# Substitutions in a nanobody directed at phosphoribosyl-ATP pyrophosphatase

The target is phosphoribosyl-ATP pyrophosphatase from Dinoroseobacter shibae: MSVLARLEATIAARKGADPDSSWTAKLLAKGPEKCAEKFGEEAVEAIIEAVKGDRAKLTSEAADVLYHLLVMLAARDVALAEVLAELERREGISGISEKASR

The starting binder is a nanobody of 119 residues: QWQLVESGGGLVQAGGSLRLSCTASGFTVSLYTNGWYRQTAGNEREWVAFIMSDGRTSYADSVKGRFTISRDNAKNTVYLQMNSLKPEDTAVYYCATFVQVRPIETAYWGQGTPVTVSS

Predicted starting complex, target first:
Amino acid sequence: MSVLARLEATIAARKGADPDSSWTAKLLAKGPEKCAEKFGEEAVEAIIEAVKGDRAKLTSEAADVLYHLLVMLAARDVALAEVLAELERREGISGISEKASR
Amino acid sequence: QWQLVESGGGLVQAGGSLRLSCTASGFTVSLYTNGWYRQTAGNEREWVAFIMSDGRTSYADSVKGRFTISRDNAKNTVYLQMNSLKPEDTAVYYCATFVQVRPIETAYWGQGTPVTVSS
Repeated sequence: MSVLARLEATIAARKGADPDSSWTAKLLAKGPEKCAEKFGEEAVEAIIEAVKGDRAKLTSEAADVLYHLLVMLAARDVALAEVLAELERREGISGISEKASR
Repeated sequence: QWQLVESGGGLVQAGGSLRLSCTASGFTVSLYTNGWYRQTAGNEREWVAFIMSDGRTSYADSVKGRFTISRDNAKNTVYLQMNSLKPEDTAVYYCATFVQVRPIETAYWGQGTPVTVSS
């Protein structure tokens, strides 16, 4: 199971849990608009570090962005697998297989 | 390696009691939030009870007054005392430990212990 899948499962376990027990549970309890706001804040931080060229800080902010993306998706009951399937559809994963078979 | 091992599950009559145990190895349970979850066929895992590192507890409404979570730090073990069991409490029970590295939260799970409450 990938690290993203494990994080998603953790986030799902915190949905509806006591908000005082977890930052994630608190954020989810505030609703999807707040989850989206936090994602946007982390995205801006990652952009800043990308522009500055600080590789270590960009790595850290990108990890935060990925985590908050998963929280935002969970707030609207969108599974990571659904997002990955959409990316595969756009890449033509079936078409990649068809190209290889040509 | 961090491991959680549940025990104490089984078959019990409605109105009866069971005590579930979750013993950790590789880490100290009292440093983290620990919890019990349960899962019935065809449903997602639902939380049952939490005990935080500072000792505060929290319970799902469906088990309040019947279930008690506790921790024995000397044995590195988390317990779930389940009293007045009902058939609707039938599930596989999972122990979890949550580790937060801001803002990311990671869960470690046991393999689960089945509980069946017969009417």

Numbering runs sequentially along each chain and follows no antibody scheme. The site on the target comprises a helical stretch from Val3 to Arg14, a loop from Gly16 to Ser22, the helical residues Trp23 and Thr24, and another helical surface from Ser60 to His68. All structures and outcomes here are computed predictions, and none is measured.

Each mutant is made from, and compared with, the best design so far, called the parent sequence.

## Phe50 to Tyr and Thr106 to Phe

The first mutant changes Phe50 in the binder's CDR2 and Thr106 in its CDR3. Neither has assignable contacts, because the starting design cannot be placed reliably on the target.

The mutant ranks far higher and becomes the parent sequence. Tyr50 hydrogen-bonds to target Arg14 and lies against Arg14, Ala17 and Ser21, while Phe106 covers target Val3 and Leu7. The hydroxyl plausibly adds a polar anchor and the new ring a hydrophobic one, though their contributions cannot be separated.

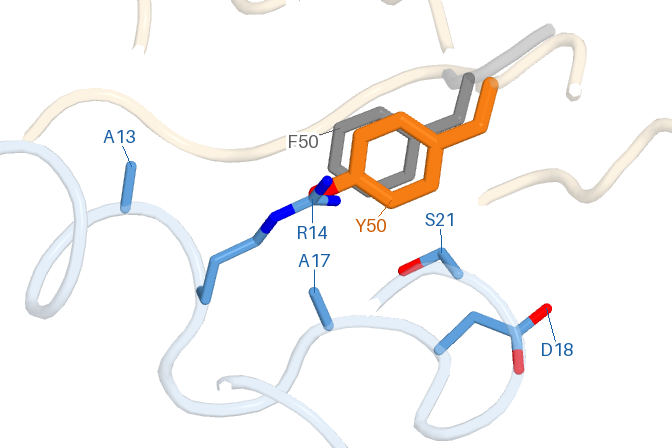
Phe50 to Tyr beside target Arg14, Ala17 and Ser21, with the old side chain gray, the new one orange and target residues blue. Throughout, dashed lines are the polar contacts of just the one model drawn; the text follows the consensus of the predictions, so the two can differ.

## Leu31 to Asp and Val99 to Arg

Charges replace Leu31 in CDR1 and Val99 in CDR3, neither of which consistently reaches the target.

This mutant ranks lower. The new side chains also lack partners, but contacts shift elsewhere. Binder Met52 and Arg56 engage target Asp20, while binder Phe98 and Glu105 leave target Thr10 and binder Trp47 loses a hydrogen bond to the target's Gly16 backbone. The cost appears indirect.

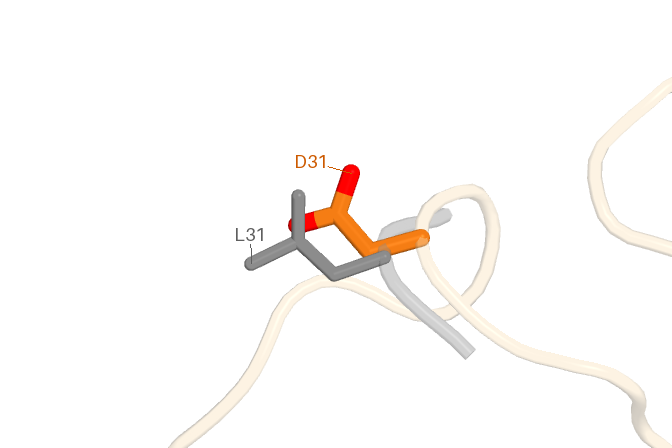
Leu31 to Asp, with no target residue near enough to draw.

## Arg56 to Ile and Arg102 to Gly

Two binder arginines are removed: Arg56 in CDR2, which grazes target Asp20, and Arg102 in CDR3, which has no lasting partner.

The result ranks higher, and both substitutions are carried forward. Neither new residue holds a target contact. Binder Tyr50 gains target Asp18, binder Pro103 moves from target Tyr67 to His68, and the binder's Glu105 backbone hydrogen-bonds to that tyrosine, although Phe106 loses target Val3. The loops may settle differently without the long, charged side chains.

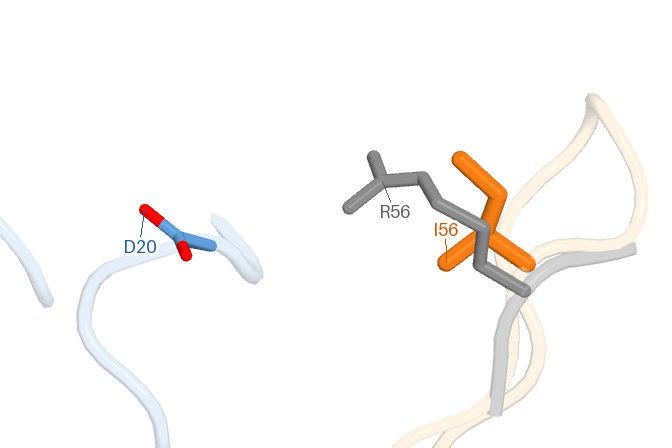
Arg56 to Ile near target Asp20.

## Ile56 to Arg and Gly102 to Lys

Positive charge returns to the same binder positions, where Ile56 and Gly102 make no persistent contact.

The mutant ranks far lower. Arg56 again brushes target Asp20, Pro103 returns from target His68 to Tyr67, and binder Tyr50 and Phe98 lose target Asp18 and Thr10, respectively. The preceding rearrangement is partly undone, but this hardly explains the size of the drop.

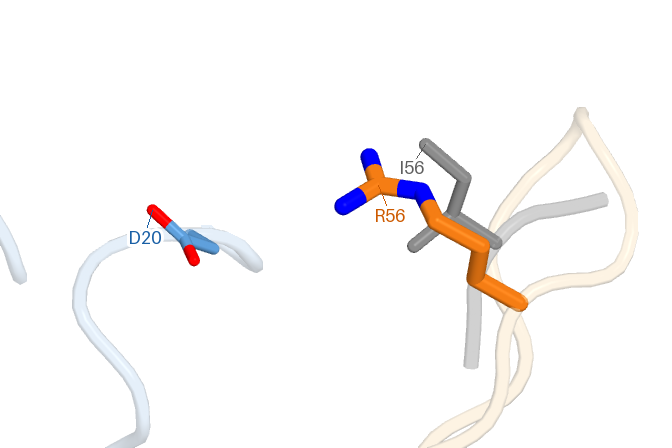
Ile56 to Arg near target Asp20.

## Val99 to Arg and Pro103 to Val

Within CDR3, Val99 has no regular partner, whereas Pro103 rests against target Asp64 and His68.

The ranking is essentially unchanged, and the parent sequence is kept. Arg99 finds no partner, Val103 retains only target Asp64, and binder Tyr50 and Glu105 lose their packing against target Arg14. Proline thus seems dispensable, and the tolerance of Arg99 hints that Asp31 was the earlier liability.

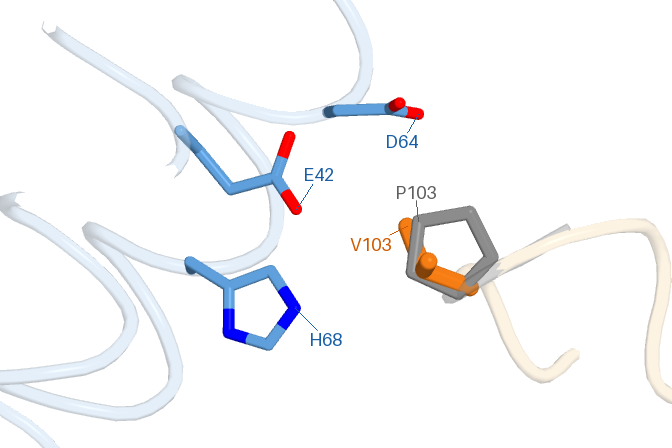
Pro103 to Val with target Glu42, Asp64 and His68.

## Pro103 to Leu and Phe106 to Met

This mutant alters binder Pro103, beside target Asp64 and His68, and binder Phe106, which lies on target Leu7.

It ranks far lower. Leu103 keeps the proline's partners, but Met106 only skims target Leu7 and Thr10. A flexible methionine probably covers this patch less well than a broad ring, though a cost from the leucine is also possible.

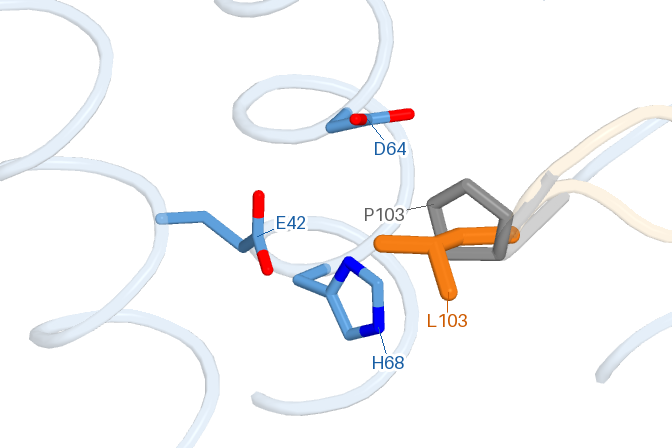
Pro103 to Leu with target Glu42, Asp64 and His68.

## Phe98 to Val and Ile104 to Met

In CDR3, Phe98 sits against target Thr10 and Arg14, and Ile104 lies among target Leu7, Ala63 and Tyr67.

With both replaced, the design ranks far lower and has no dependable predicted arrangement. Valine lacks the ring's reach and methionine the isoleucine's branched shape, so either could loosen the fit against the helices.

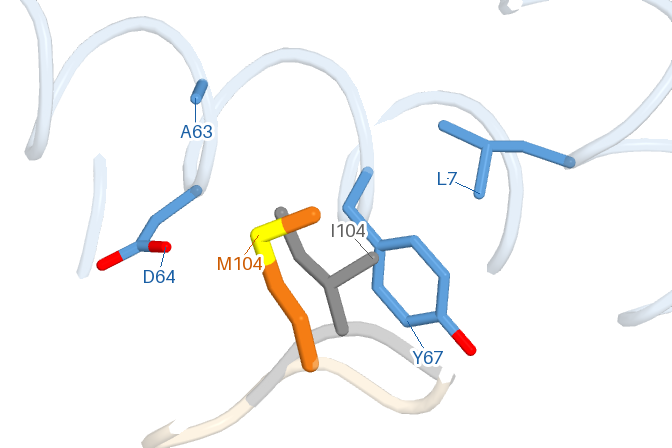
Ile104 to Met among target Leu7, Ala63, Asp64 and Tyr67.

## Gln100 to Leu and Ala107 to Tyr

Binder Gln100 lightly meets target Trp23. Ala107, also in CDR3, sits against target Thr10 and forms a backbone hydrogen bond with it.

This pair ranks far lower, and the complex becomes too uncertain to assign contacts. A tyrosine may be too large where the chains approach so closely, although the leucine could share responsibility.

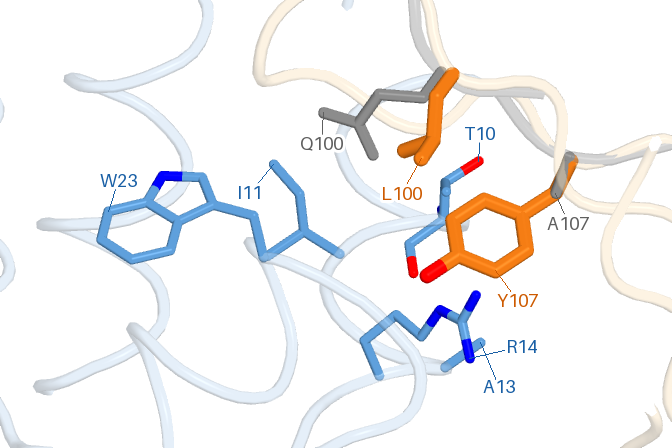
Ala107 to Tyr and Gln100 to Leu, laid onto the parent's pose, with target Thr10, Arg14 and Trp23.

## Gln100 to Tyr and Glu105 to Arg

Gln100, at the edge of target Trp23, now changes together with Glu105. This CDR3 glutamate forms a salt bridge with target Arg14, contacts Thr10, and hydrogen-bonds to Ser22 and, through its backbone, to Tyr67.

The mutant ranks far lower, with no reliable placement. The likeliest cause is the charge reversal, which would put an arginine opposite the target's own.

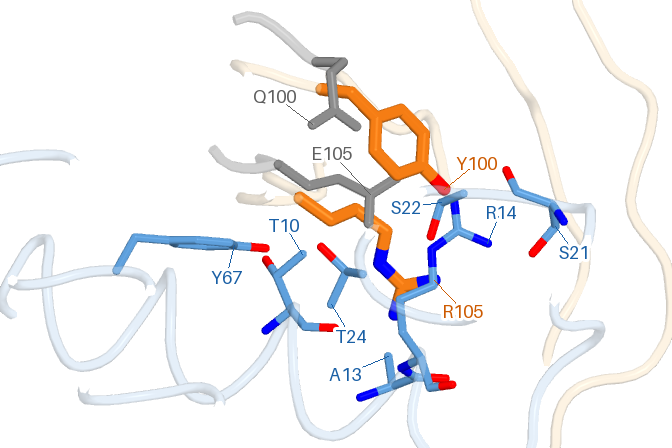
Glu105 to Arg and Gln100 to Tyr, laid onto the parent's pose, with target Thr10, Arg14, Ser22 and Tyr67.

## Val101 to Tyr, Gly102 to Lys and Pro103 to Val

Of these consecutive CDR3 residues, only Pro103 engages the target, at Asp64 and His68.

The triple mutant ranks higher and becomes the parent sequence. Tyr101 has no stable partner and Lys102 just reaches target Ser60, but Val103 now lies against target Trp23 and Tyr67. Binder Phe106 extends to target Val3 and Arg6, while Ile104 gives up target Leu7 and Ala63, and Glu105 loses packing against target Arg14 but keeps the salt bridge. Aromatic neighbors should suit valine, yet the same substitution brought no gain alongside Arg99, so any benefit probably depends on the surrounding loop.

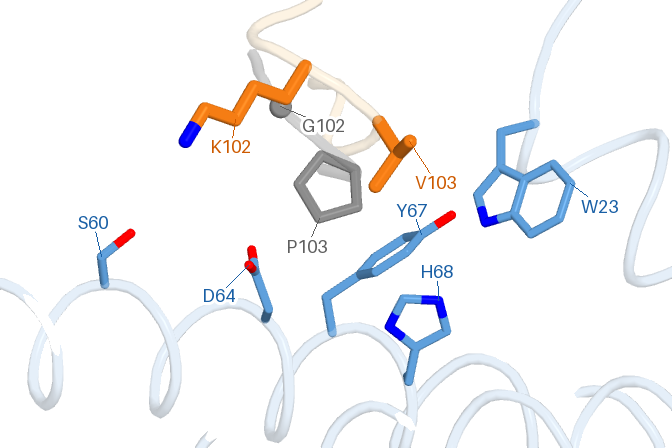
Pro103 to Val and Gly102 to Lys with target Trp23, Ser60, Asp64, Tyr67 and His68.

## Tyr50 to Ser, Phe98 to Trp and Phe106 to Val

Three binder rings change together. Tyr50 hydrogen-bonds to target Arg14 and covers Ala17, Asp18 and Ser21; Phe98 meets target Thr10, Ala13 and Arg14; and Phe106 meets target Val3, Arg6 and Leu7.

The combination ranks far lower and yields no trustworthy complex. Serine and valine remove packing surface, while tryptophan may crowd the helix, but no single cause is isolated.

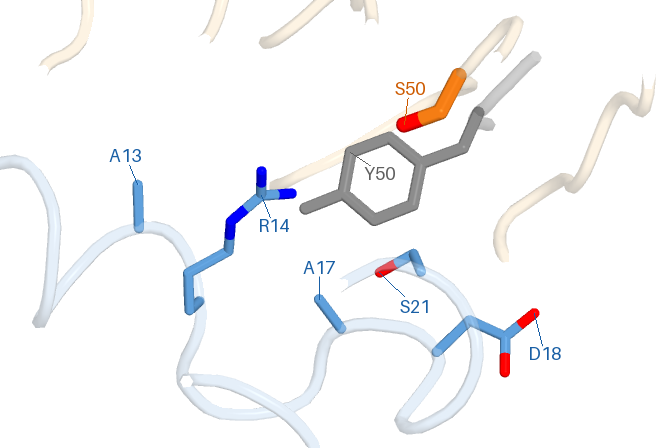
Tyr50 to Ser beside target Arg14, Ala17, Asp18 and Ser21.

## Lys102 to Asn, Val103 to Tyr and Glu105 to Lys

In the parent sequence, Lys102 grazes target Ser60, Val103 contacts target Trp23 and Tyr67, and Glu105 engages target Thr10, Arg14 and Ser22.

This mutant ranks far lower, and its position on the target is unresolved. As with arginine, a lysine at 105 would turn attraction to target Arg14 into repulsion, although the other substitutions may contribute.

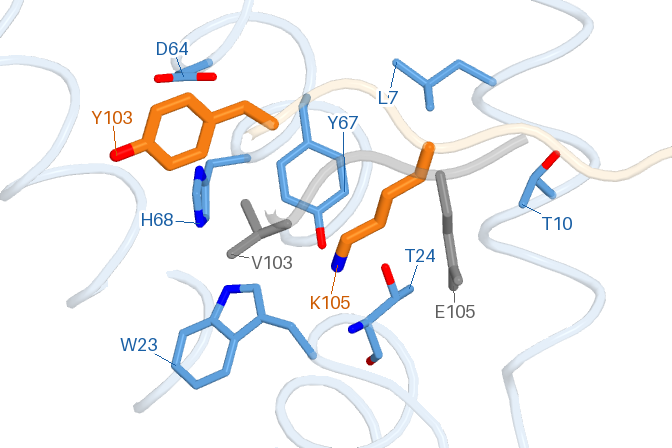
Glu105 to Lys and Val103 to Tyr, laid onto the parent's pose, with target Thr10, Trp23, Tyr67 and His68.

## Tyr50 to Phe and Val103 to Thr

Binder Tyr50, hydrogen-bonded to target Arg14, loses its hydroxyl, while Val103, against target Trp23 and Tyr67, acquires one.

The design ranks far lower. Phe50 keeps target Ala17 and Ser21 but loses the hydrogen bond and Asp18. Thr103 turns to hydrogen-bond with target His68, and binder Phe106 slips off target Val3 and Arg6. Gains elsewhere, including a bond from binder Trp47 to the target's Gly16 backbone, apparently fail to compensate. The result supports a role for the tyrosine hydroxyl without isolating it.

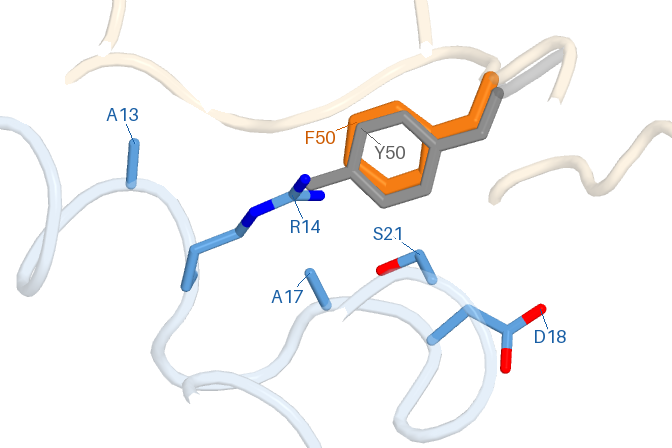
Tyr50 to Phe beside target Arg14, Ala17, Asp18 and Ser21.

## Val103 to Tyr and Phe106 to Ile

A ring is added at binder Val103, next to target Trp23 and Tyr67, and removed at Phe106, which spans target Val3, Arg6 and Leu7.

The exchange ranks lower. Tyr103 contacts target Trp23, Lys38 and His68 and hydrogen-bonds to the lysine, but leaves Tyr67. Ile106 retains only target Leu7, and this reduced coverage may outweigh the new bond.

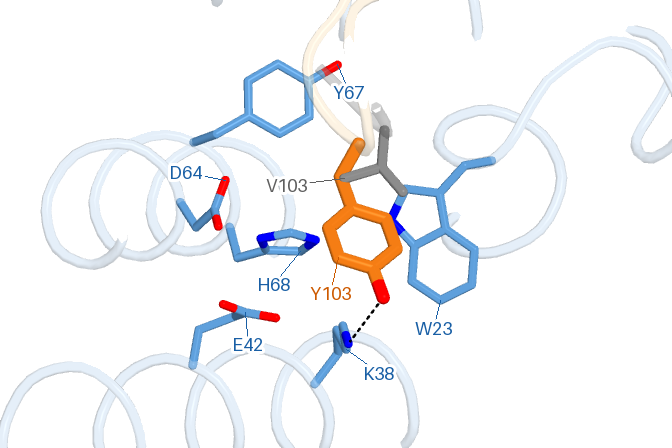
Val103 to Tyr with target Trp23, Lys38, Tyr67 and His68.

## Tyr50 to Thr and Ile104 to Leu

Binder Tyr50 bridges target Arg14 and the adjoining loop, and binder Ile104 leans on target Tyr67.

Their replacement ranks far lower. Leu104 preserves the isoleucine's contact, whereas Thr50 merely brushes target Ser21. Loss of the tyrosine is the more likely cause, and a new salt bridge from binder Lys102 to target Asp64 does not offset the change.

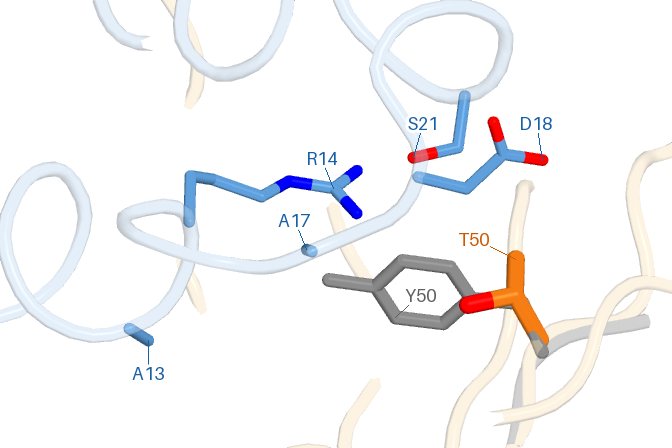
Tyr50 to Thr beside target Arg14, Ala17, Asp18 and Ser21.

## Tyr50 to Phe, Val103 to Thr and Phe106 to Leu

The earlier substitutions at Tyr50, partner of target Arg14, and Val103, partner of target Trp23 and Tyr67, are joined by one at Phe106, over target Val3, Arg6 and Leu7.

The mutant ranks far lower and cannot be positioned with confidence. Since the pair alone still gives a defined complex, the ring at 106 probably helps hold the binder in place.

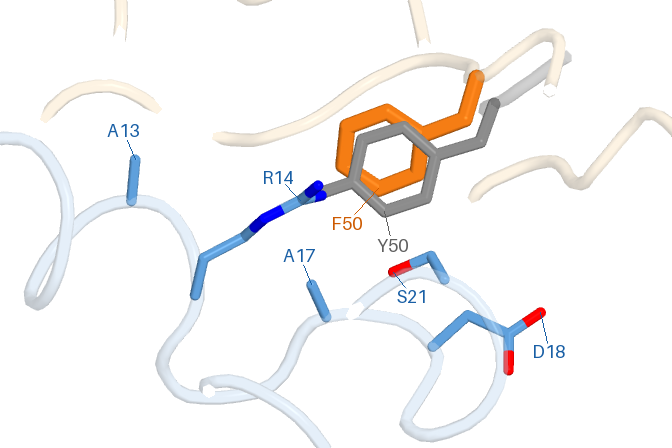
Tyr50 to Phe with target Ala13, Arg14, Ala17, Asp18 and Ser21.

## Phe98 to Trp and Ile104 to Thr

Binder Phe98, on target Thr10, Ala13 and Arg14, grows larger, while Ile104, on target Tyr67, becomes smaller and more polar.

The result ranks far lower, without a credible binding geometry. Tryptophan may not fit against the helix, and threonine offers the target's ring less hydrophobic surface.

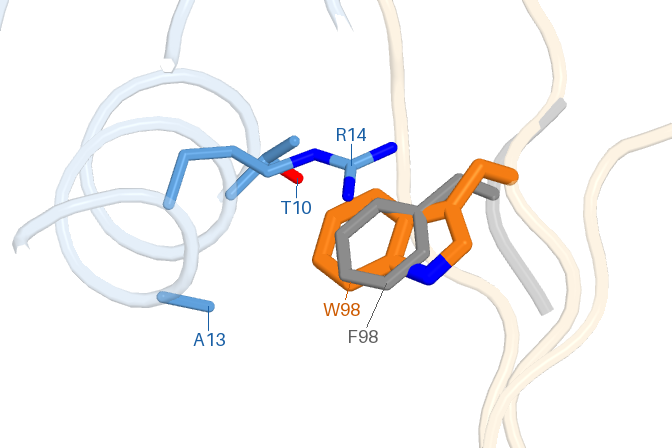
Phe98 to Trp with target Thr10, Ala13 and Arg14.

## Tyr50 to Leu and Phe98 to Ser

Both binder rings adjoin target Arg14, with Tyr50 extending over the target's loop and Phe98 over its helix.

This mutant ranks far lower, and no convincing complex emerges. Removing both presumably strips away much of the packing around the arginine, along with a hydrogen bond.

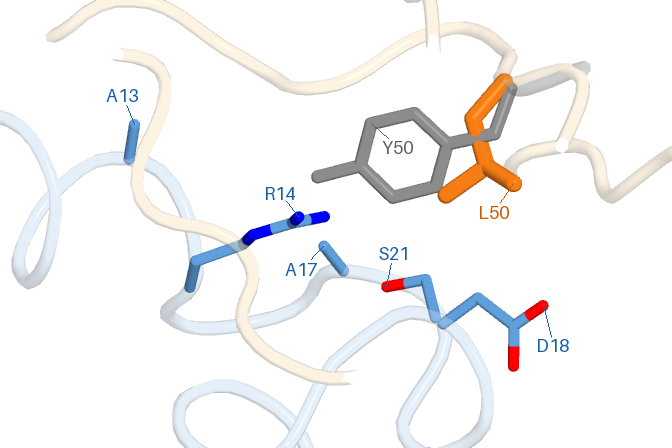
Tyr50 to Leu, laid onto the parent's pose, with target Arg14, Ala17, Asp18 and Ser21.

## The resulting design

The best design overall carries Phe50 to Tyr, Arg56 to Ile, Val101 to Tyr, Arg102 to Lys (by way of glycine), Pro103 to Val and Thr106 to Phe. It ranks far higher than the start, and its interface is predicted with confidence.

Its sequence is: QWQLVESGGGLVQAGGSLRLSCTASGFTVSLYTNGWYRQTAGNEREWVAYIMSDGITSYADSVKGRFTISRDNAKNTVYLQMNSLKPEDTAVYYCATFVQYKVIEFAYWGQGTPVTVSS

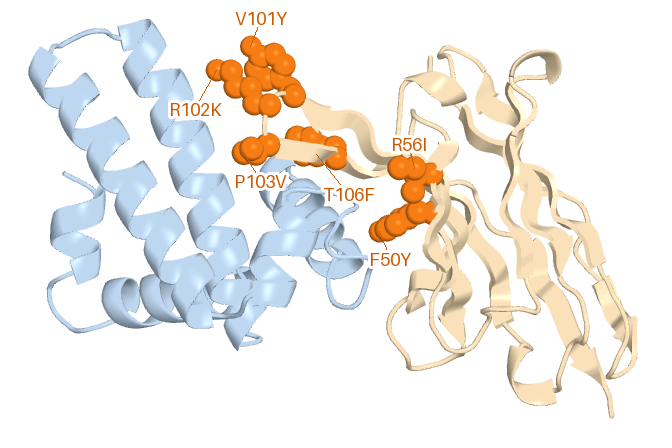
The whole final complex, with the target pale blue, the binder pale orange and side chains that differ from the start as orange spheres.

## What the target asks of a binder

The predictions favor a binder that surrounds target Arg14 with a tyrosine at position 50 for hydrogen bonding, a phenylalanine at 98 for packing and a glutamate at 105 for a salt bridge. Along the same helix, they favor a phenylalanine at 106 over target Val3, Arg6 and Leu7, and a small residue at 107 beside target Thr10. Branched hydrophobic side chains suit the target's aromatic patch, with binder Val103 on Trp23 and Tyr67 and binder Ile104 on the latter.

Several untested binder residues complete the modelled interface. Framework Tyr37 and Trp109 meet target Ala13, and framework Trp47 joins CDR2 Met52 and Ser58 along the target's loop.

The predictions disfavor designs with a positive charge at 105, a replacement for Tyr50, a larger or smaller residue at 98, a nonaromatic residue at 106 or bulk at 107. Because every mutant combines substitutions, each of these preferences remains an inference.